User: The target is dihydrofolate reductase from Pseudomonadota: MTTSSGQLTLIVATDLNNGIGINNTLPWRLPEDLAHFKRTTSGHAILMGRKTFDSIGRPLPNRRNIVITRNAGWQHDGVETAGSLQEAAALCAGAPAFIIGGAQIYAEALPLADRLIITRIAQTFDCDAFFPALDQQVWQETAREEHHSETSGLDYAFVTYERR
The starting minibinder is: MEFPPELFRNREEFREYLREVARMYYKRNKPEGYPSFEDLMEDVWLDFIARHGYEFDFGNERGEELFEIIKSVVEEVLSE

A model of the two together, with the target as the first chain:
Amino acid sequence: MTTSSGQLTLIVATDLNNGIGINNTLPWRLPEDLAHFKRTTSGHAILMGRKTFDSIGRPLPNRRNIVITRNAGWQHDGVETAGSLQEAAALCAGAPAFIIGGAQIYAEALPLADRLIITRIAQTFDCDAFFPALDQQVWQETAREEHHSETSGLDYAFVTYERR
Amino acid sequence: MEFPPELFRNREEFREYLREVARMYYKRNKPEGYPSFEDLMEDVWLDFIARHGYEFDFGNERGEELFEIIKSVVEEVLSE
Repeated sequence: MTTSSGQLTLIVATDLNNGIGINNTLPWRLPEDLAHFKRTTSGHAILMGRKTFDSIGRPLPNRRNIVITRNAGWQHDGVETAGSLQEAAALCAGAPAFIIGGAQIYAEALPLADRLIITRIAQTFDCDAFFPALDQQVWQETAREEHHSETSGLDYAFVTYERR
Repeated sequence: MEFPPELFRNREEFREYLREVARMYYKRNKPEGYPSFEDLMEDVWLDFIARHGYEFDFGNERGEELFEIIKSVVEEVLSE
């Protein structure tokens, strides 16, 4: 999946146990992470599963929105569709692309990804959806920015991993 | 819908909640430049659906009504 696609990055926020959500919501409120997500993805393609798009409800502005679904009849104004992750990546024509969820799409994309940008929240929350455990022999931490949110009281870090 | 009755007692309580959220994001974005309508709208919308999305059926008439309420509030905050 390298010659026809650009850098594929998974972007996600996780708790201490790799939790990413509960009942299609976030168990935390972290405005700094939303800002980070916007900065990182604006101007680029975002790839997501249909359930994630349904949760957002509208295409995100200033980004190319691509929804991965096997339902050929599904469509939404302002959204491109693809039948598979591979097809979605090919639509990006060598430009950078960000996988934004959900759990199934993260699991499918992880073996294909070049980079991970993970917000590590230093607390445990009640979650029913999880990000896959990382194989340290495959993924190397290359950057880390430690932060504290005055608004939420949470400690968190923006961590970058690259495929070895 | 005028407000989600599971979370708020009336329309005014709901709108005040949204104003507080919008003002929080306005302050947060200010060091990076003045937020556009589109920027602030995205922040408030994502904040709301991230916390309450399970409780609402987005993509229908209720979702469109919610969007219009949030739009109205964001316009108010940007004109302050």

Advisor: All structures and binding outcomes here are computed by a model, not measured.

User: What do Y25T in binder helix 1 and L46V in helix 2 do?

Advisor: They are predicted to destabilize the complex. Y25 rests on target P31, while threonine finds no steady partner. V46 keeps target L34 but loses L60. Both replacements may be too short for these hydrophobic surfaces.

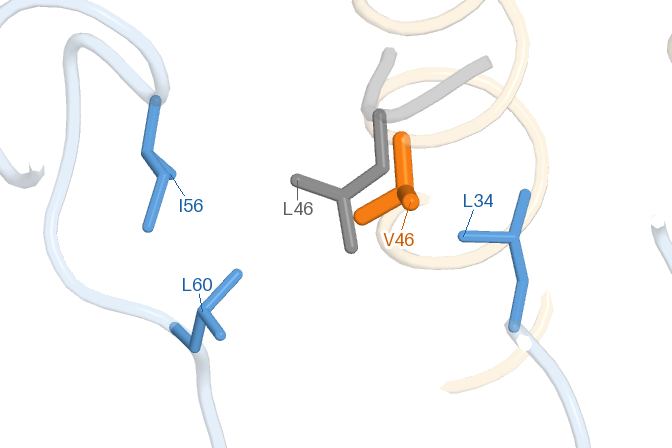
L46V near target L34, I56 and L60, with the old side chain gray, the new one orange and target residues blue. Dashes in these pictures mark polar contacts in a single prediction; the discussion ignores those that don't recur across predictions.

User: What about L46M, with Y54N in a binder loop?

Advisor: Predicted affinity increases, making this the working design. Flexible M46 trades target L34 for I56 and keeps L60. Where Y54 only grazes the target, N54 hydrogen-bonds to its N23 backbone and touches T25. Either mutation could be responsible.

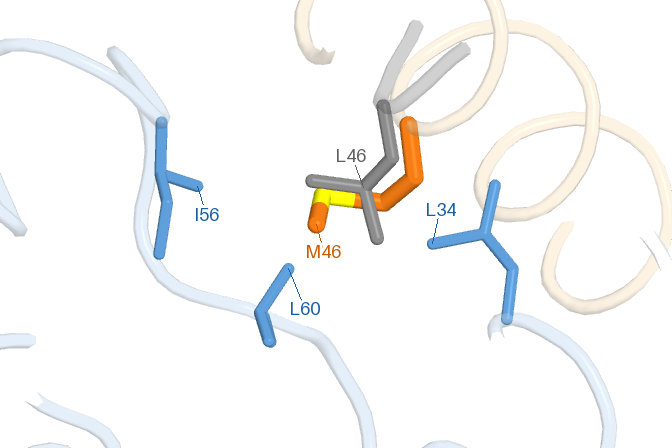
L46M with target L34, I56 and L60.

User: And M46Q and A50G in helix 2, with E64H and F67R in helix 3?

Advisor: This variant scores far below the working design and cannot be placed reliably. Plausibly, glutamine is too polar for target I56 and L60, and glycine loosens the helix where A50 meets target L26. Helix 3 also gives up E64's salt bridge and F67's contact with target R58.

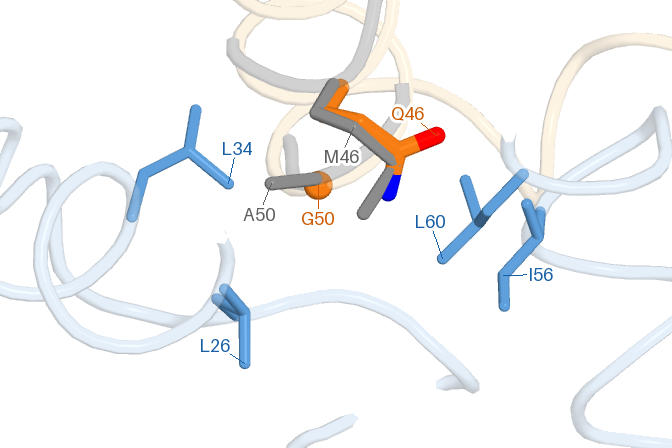
M46Q and A50G with target L26, L34, I56 and L60.

User: How do Y25L, D43Q, I49L and A50G fare?

Advisor: They are expected to hurt badly, and the binding geometry is uncertain. The original residues touch target P31, K38, I56 and L26, respectively. Losing D43's charge in helix 2 may matter, as may the recurring glycine.

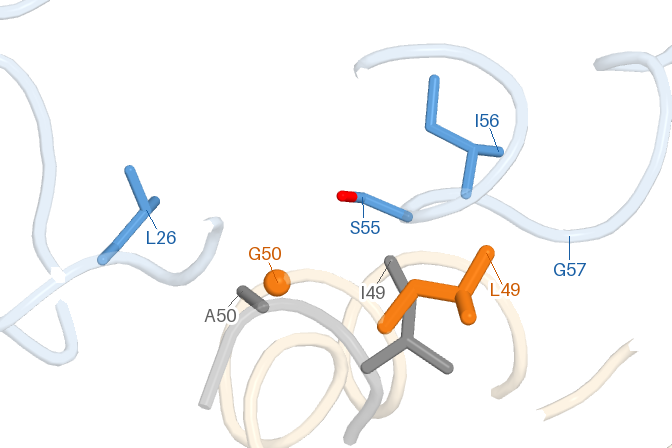
A50G and I49L, overlaid on the earlier pose, with target L26, S55, I56 and G57.

User: What happens with Y25H, E42R and I49M?

Advisor: Predicted affinity decreases sharply, leaving no dependable placement. E42, in helix 2, forms a salt bridge with target R63 and lies against K38, so arginine there is probably repelled. Disturbing the contacts with target P31 and I56 could also contribute.

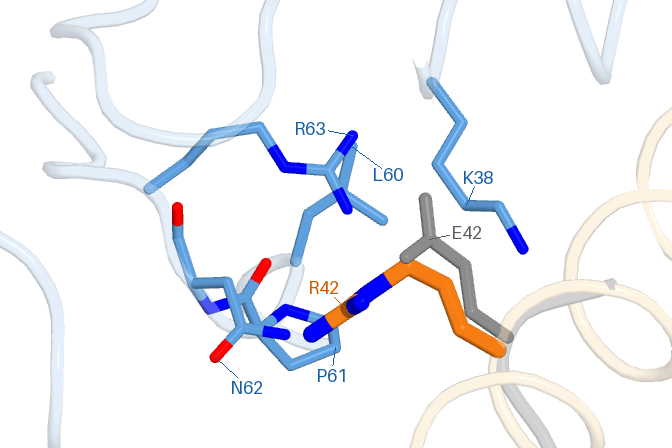
E42R, overlaid on the earlier pose, with target K38, L60, P61, N62 and R63.

User: How about R28I in helix 1, with F67Y?

Advisor: The pair is predicted to stabilize the complex and is carried forward. I28 sacrifices a salt bridge with target E32 but touches both that residue and P31, whose nonpolar ring may suit it. Y67, like phenylalanine, lies against target R58.

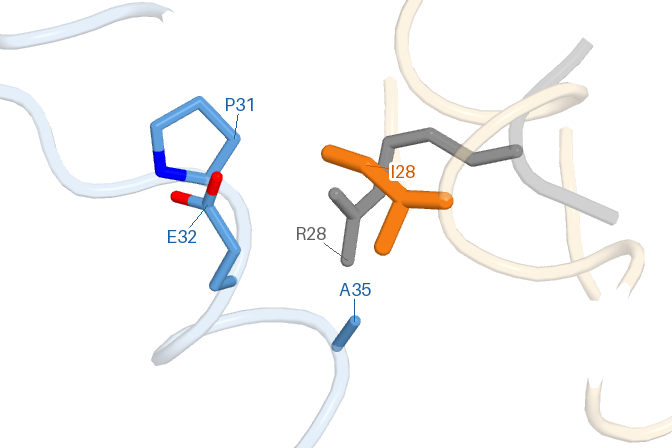
R28I with target P31, E32 and A35.

User: And Y25W and E38F, plus the loop mutations G53Y and F58H?

Advisor: Together they score below the working design. W25 extends from target P31 to L34 and A35, Y53 spreads over target N24, T25, D54 and S55, and H58 swaps target G57 for a hydrogen bond to the S55 backbone. However, E38F in helix 2 loses a hydrogen bond to target N62, and binder I28 leaves P31. Added bulk may disturb the fit.

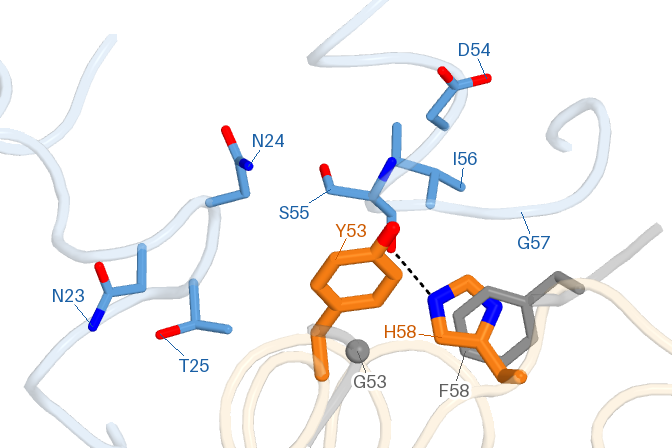
F58H and G53Y with target N23 to T25 and D54 to G57.

User: What about D43K, D47T, I49N and F58H?

Advisor: These are predicted to destabilize the complex severely, with no trustworthy pose. Helix 2 loses the acids pairing with target K38 and R29, and K43 would probably repel K38. Polar residues also replace the hydrophobic ones against target I56 and G57.

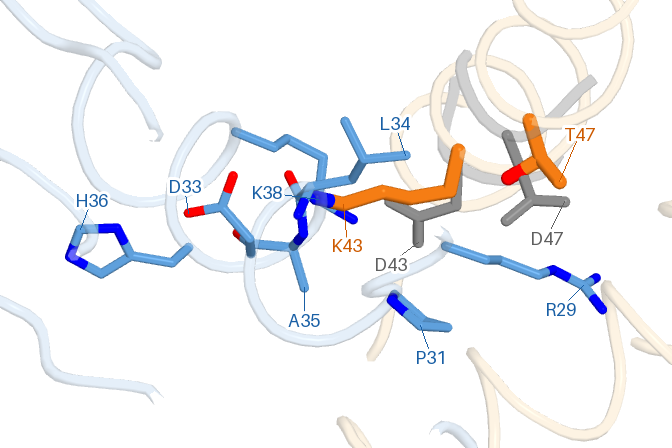
D47T and D43K, overlaid on the earlier pose, amid target residues including R29, L34 and K38.

User: What do Y25F, I49A and G53S do?

Advisor: They are expected to help, and the working design adopts them. F25 keeps target P31 and adds L34, a hydrophobic patch that may suit a ring without a hydroxyl. A49 still touches target I56. Where glycine scarcely meets the target, S53 hydrogen-bonds to its N24 backbone and contacts S55.

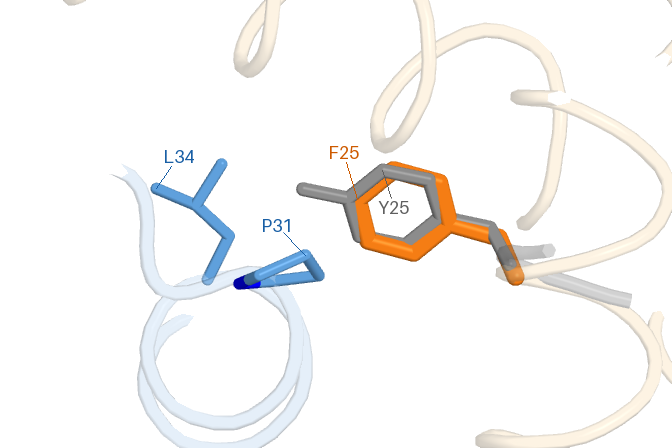
Y25F with target P31 and L34.

User: How about D39N, D43S and D47L, all in helix 2?

Advisor: Predicted affinity decreases steeply. N39 and S43 only brush target K38, where both aspartates form salt bridges. L47 exchanges the bridge to target R29 for contact with L34. This basic surface appears to need negative partners.

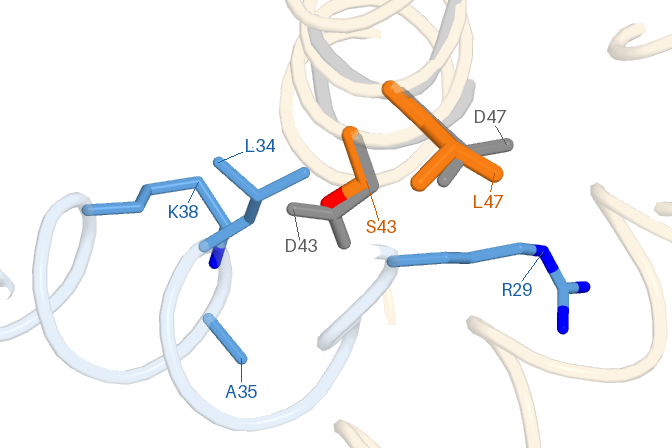
D47L and D43S with target R29, L34, A35 and K38.

User: And the loop mutation E32D, with E42R and F58M?

Advisor: The variant scores far below the working design. D32 forms a salt bridge with target R39, while M58 loosens the contact with target G57. The likeliest cause is R42, which replaces a salt bridge with a positive charge beside target K38 and R63.

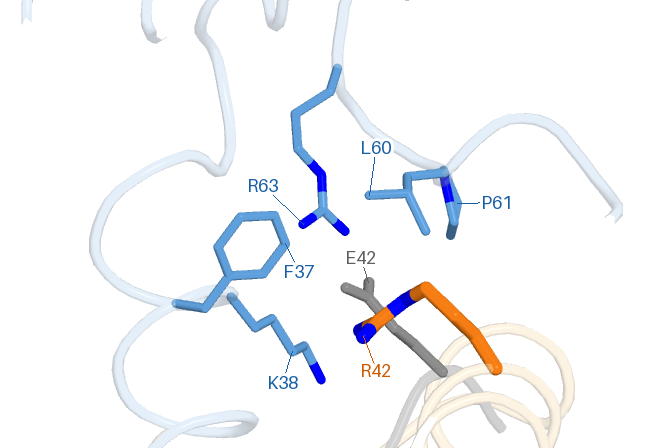
E42R with target F37, K38, L60, P61 and R63.

User: What about F3W, M24V, R51S and F58M?

Advisor: This combination is predicted to stabilize the complex and becomes the working design. R51S, in helix 2, replaces a like-charge encounter with target R29 by a hydrogen bond, a plausible source of the gain. V24 in helix 1 retains target P31 and T151. M58 trades its contact with target G57 for glancing ones, and loop position 3 has no steady partner before or after.

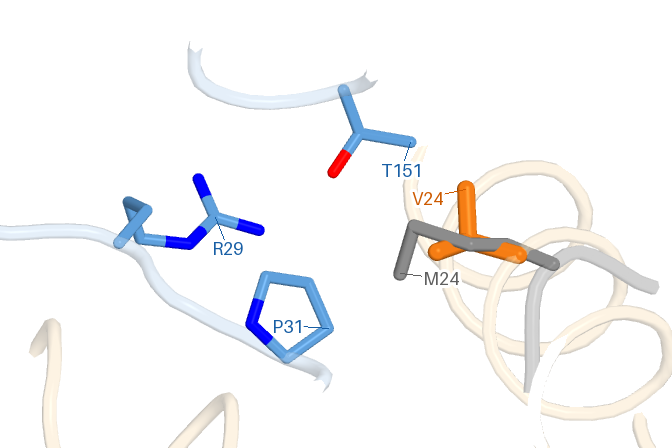
M24V with target R29, P31 and T151.

User: How do E32K and N54L fare?

Advisor: They are expected to hurt. K32 turns a salt bridge with target R39 into a meeting of positive charges. L54 leaves target N23 and T25, only skimming D54 and S55, perhaps because that polar loop suits asparagine better.

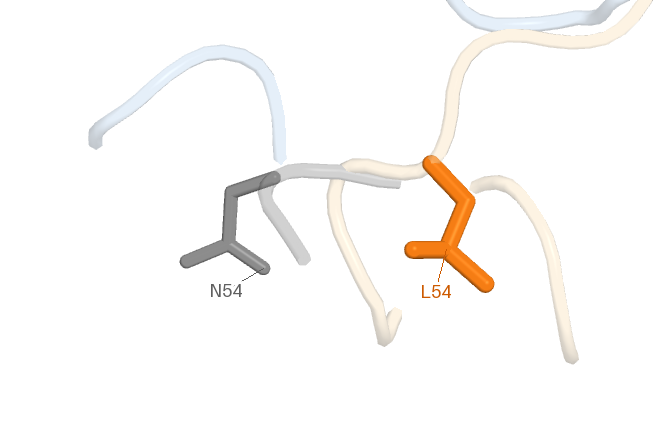
N54L, with the old binder overlaid on the new pose and no target residue near enough to draw.

User: And I28L, S51Q, M58F and Y67F?

Advisor: Predicted affinity decreases, though the contacts don't explain why. L28 keeps target P31 and E32, F67 keeps target R58, and F58 settles against target S55 and G57. Q51 still touches target R29 but moves its hydrogen bond to the target's W28 backbone.

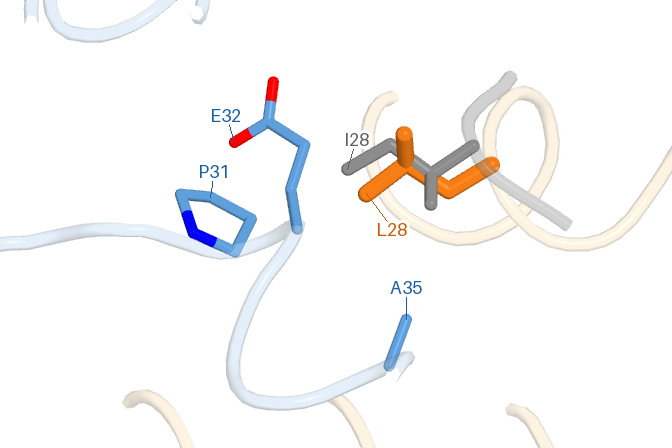
I28L with target P31, E32 and A35.

User: What about R15Y in helix 1, with S51L?

Advisor: The variant scores about level with the working design, which stays unchanged. Position 15 has no lasting target contact either way. L51 rests against target R29 instead of hydrogen-bonding to it, suggesting that bond is dispensable.

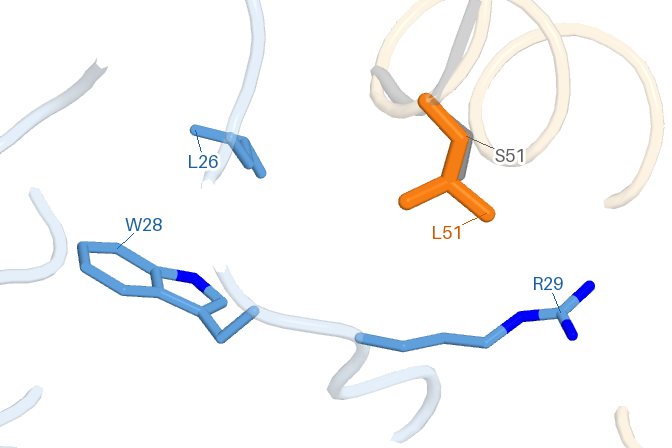
S51L with target L26, W28 and R29.

User: Which design is best overall?

Advisor: The one carrying F3W, M24V, Y25F, R28I, L46M, I49A, R51S, G53S, Y54N, F58M and F67Y. It scores far above the start, with a confidently predicted interface: MEWPPELFRNREEFREYLREVARVFYKINKPEGYPSFEDLMEDVWMDFAASHSNEFDMGNERGEELYEIIKSVVEEVLSE

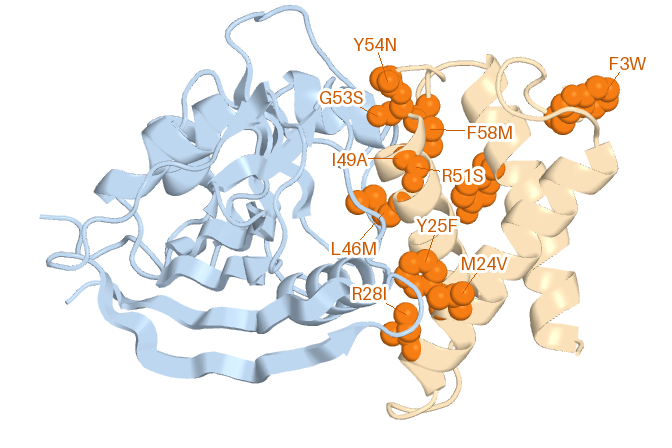
The final complex, with the target pale blue, the binder pale orange and side chains that differ from the start as orange spheres.

User: What does this target want from a binder?

Advisor: The predictions favor acids facing its basic residues: binder D39 and D43 at target K38, E42 at R63, D47 at R29, and E32 at R39. Next to target R29, they favor an uncharged binder residue 51.

They also favor hydrophobic contact, with binder V24, F25 and I28 around target P31, M46 on target I56 and L60, and A50 against target L26. Binder W45 and Y67, both aromatic, meet target R58, while small polar S53 and N54 suit the target's N23 to T25 loop.

The predictions argue against neutralizing the helix 2 acids or putting positive charges at binder positions 32, 42 or 43, and more tentatively against glycine at 50 or a short or polar residue at 46. Every variant combines mutations, so each individual preference remains an inference.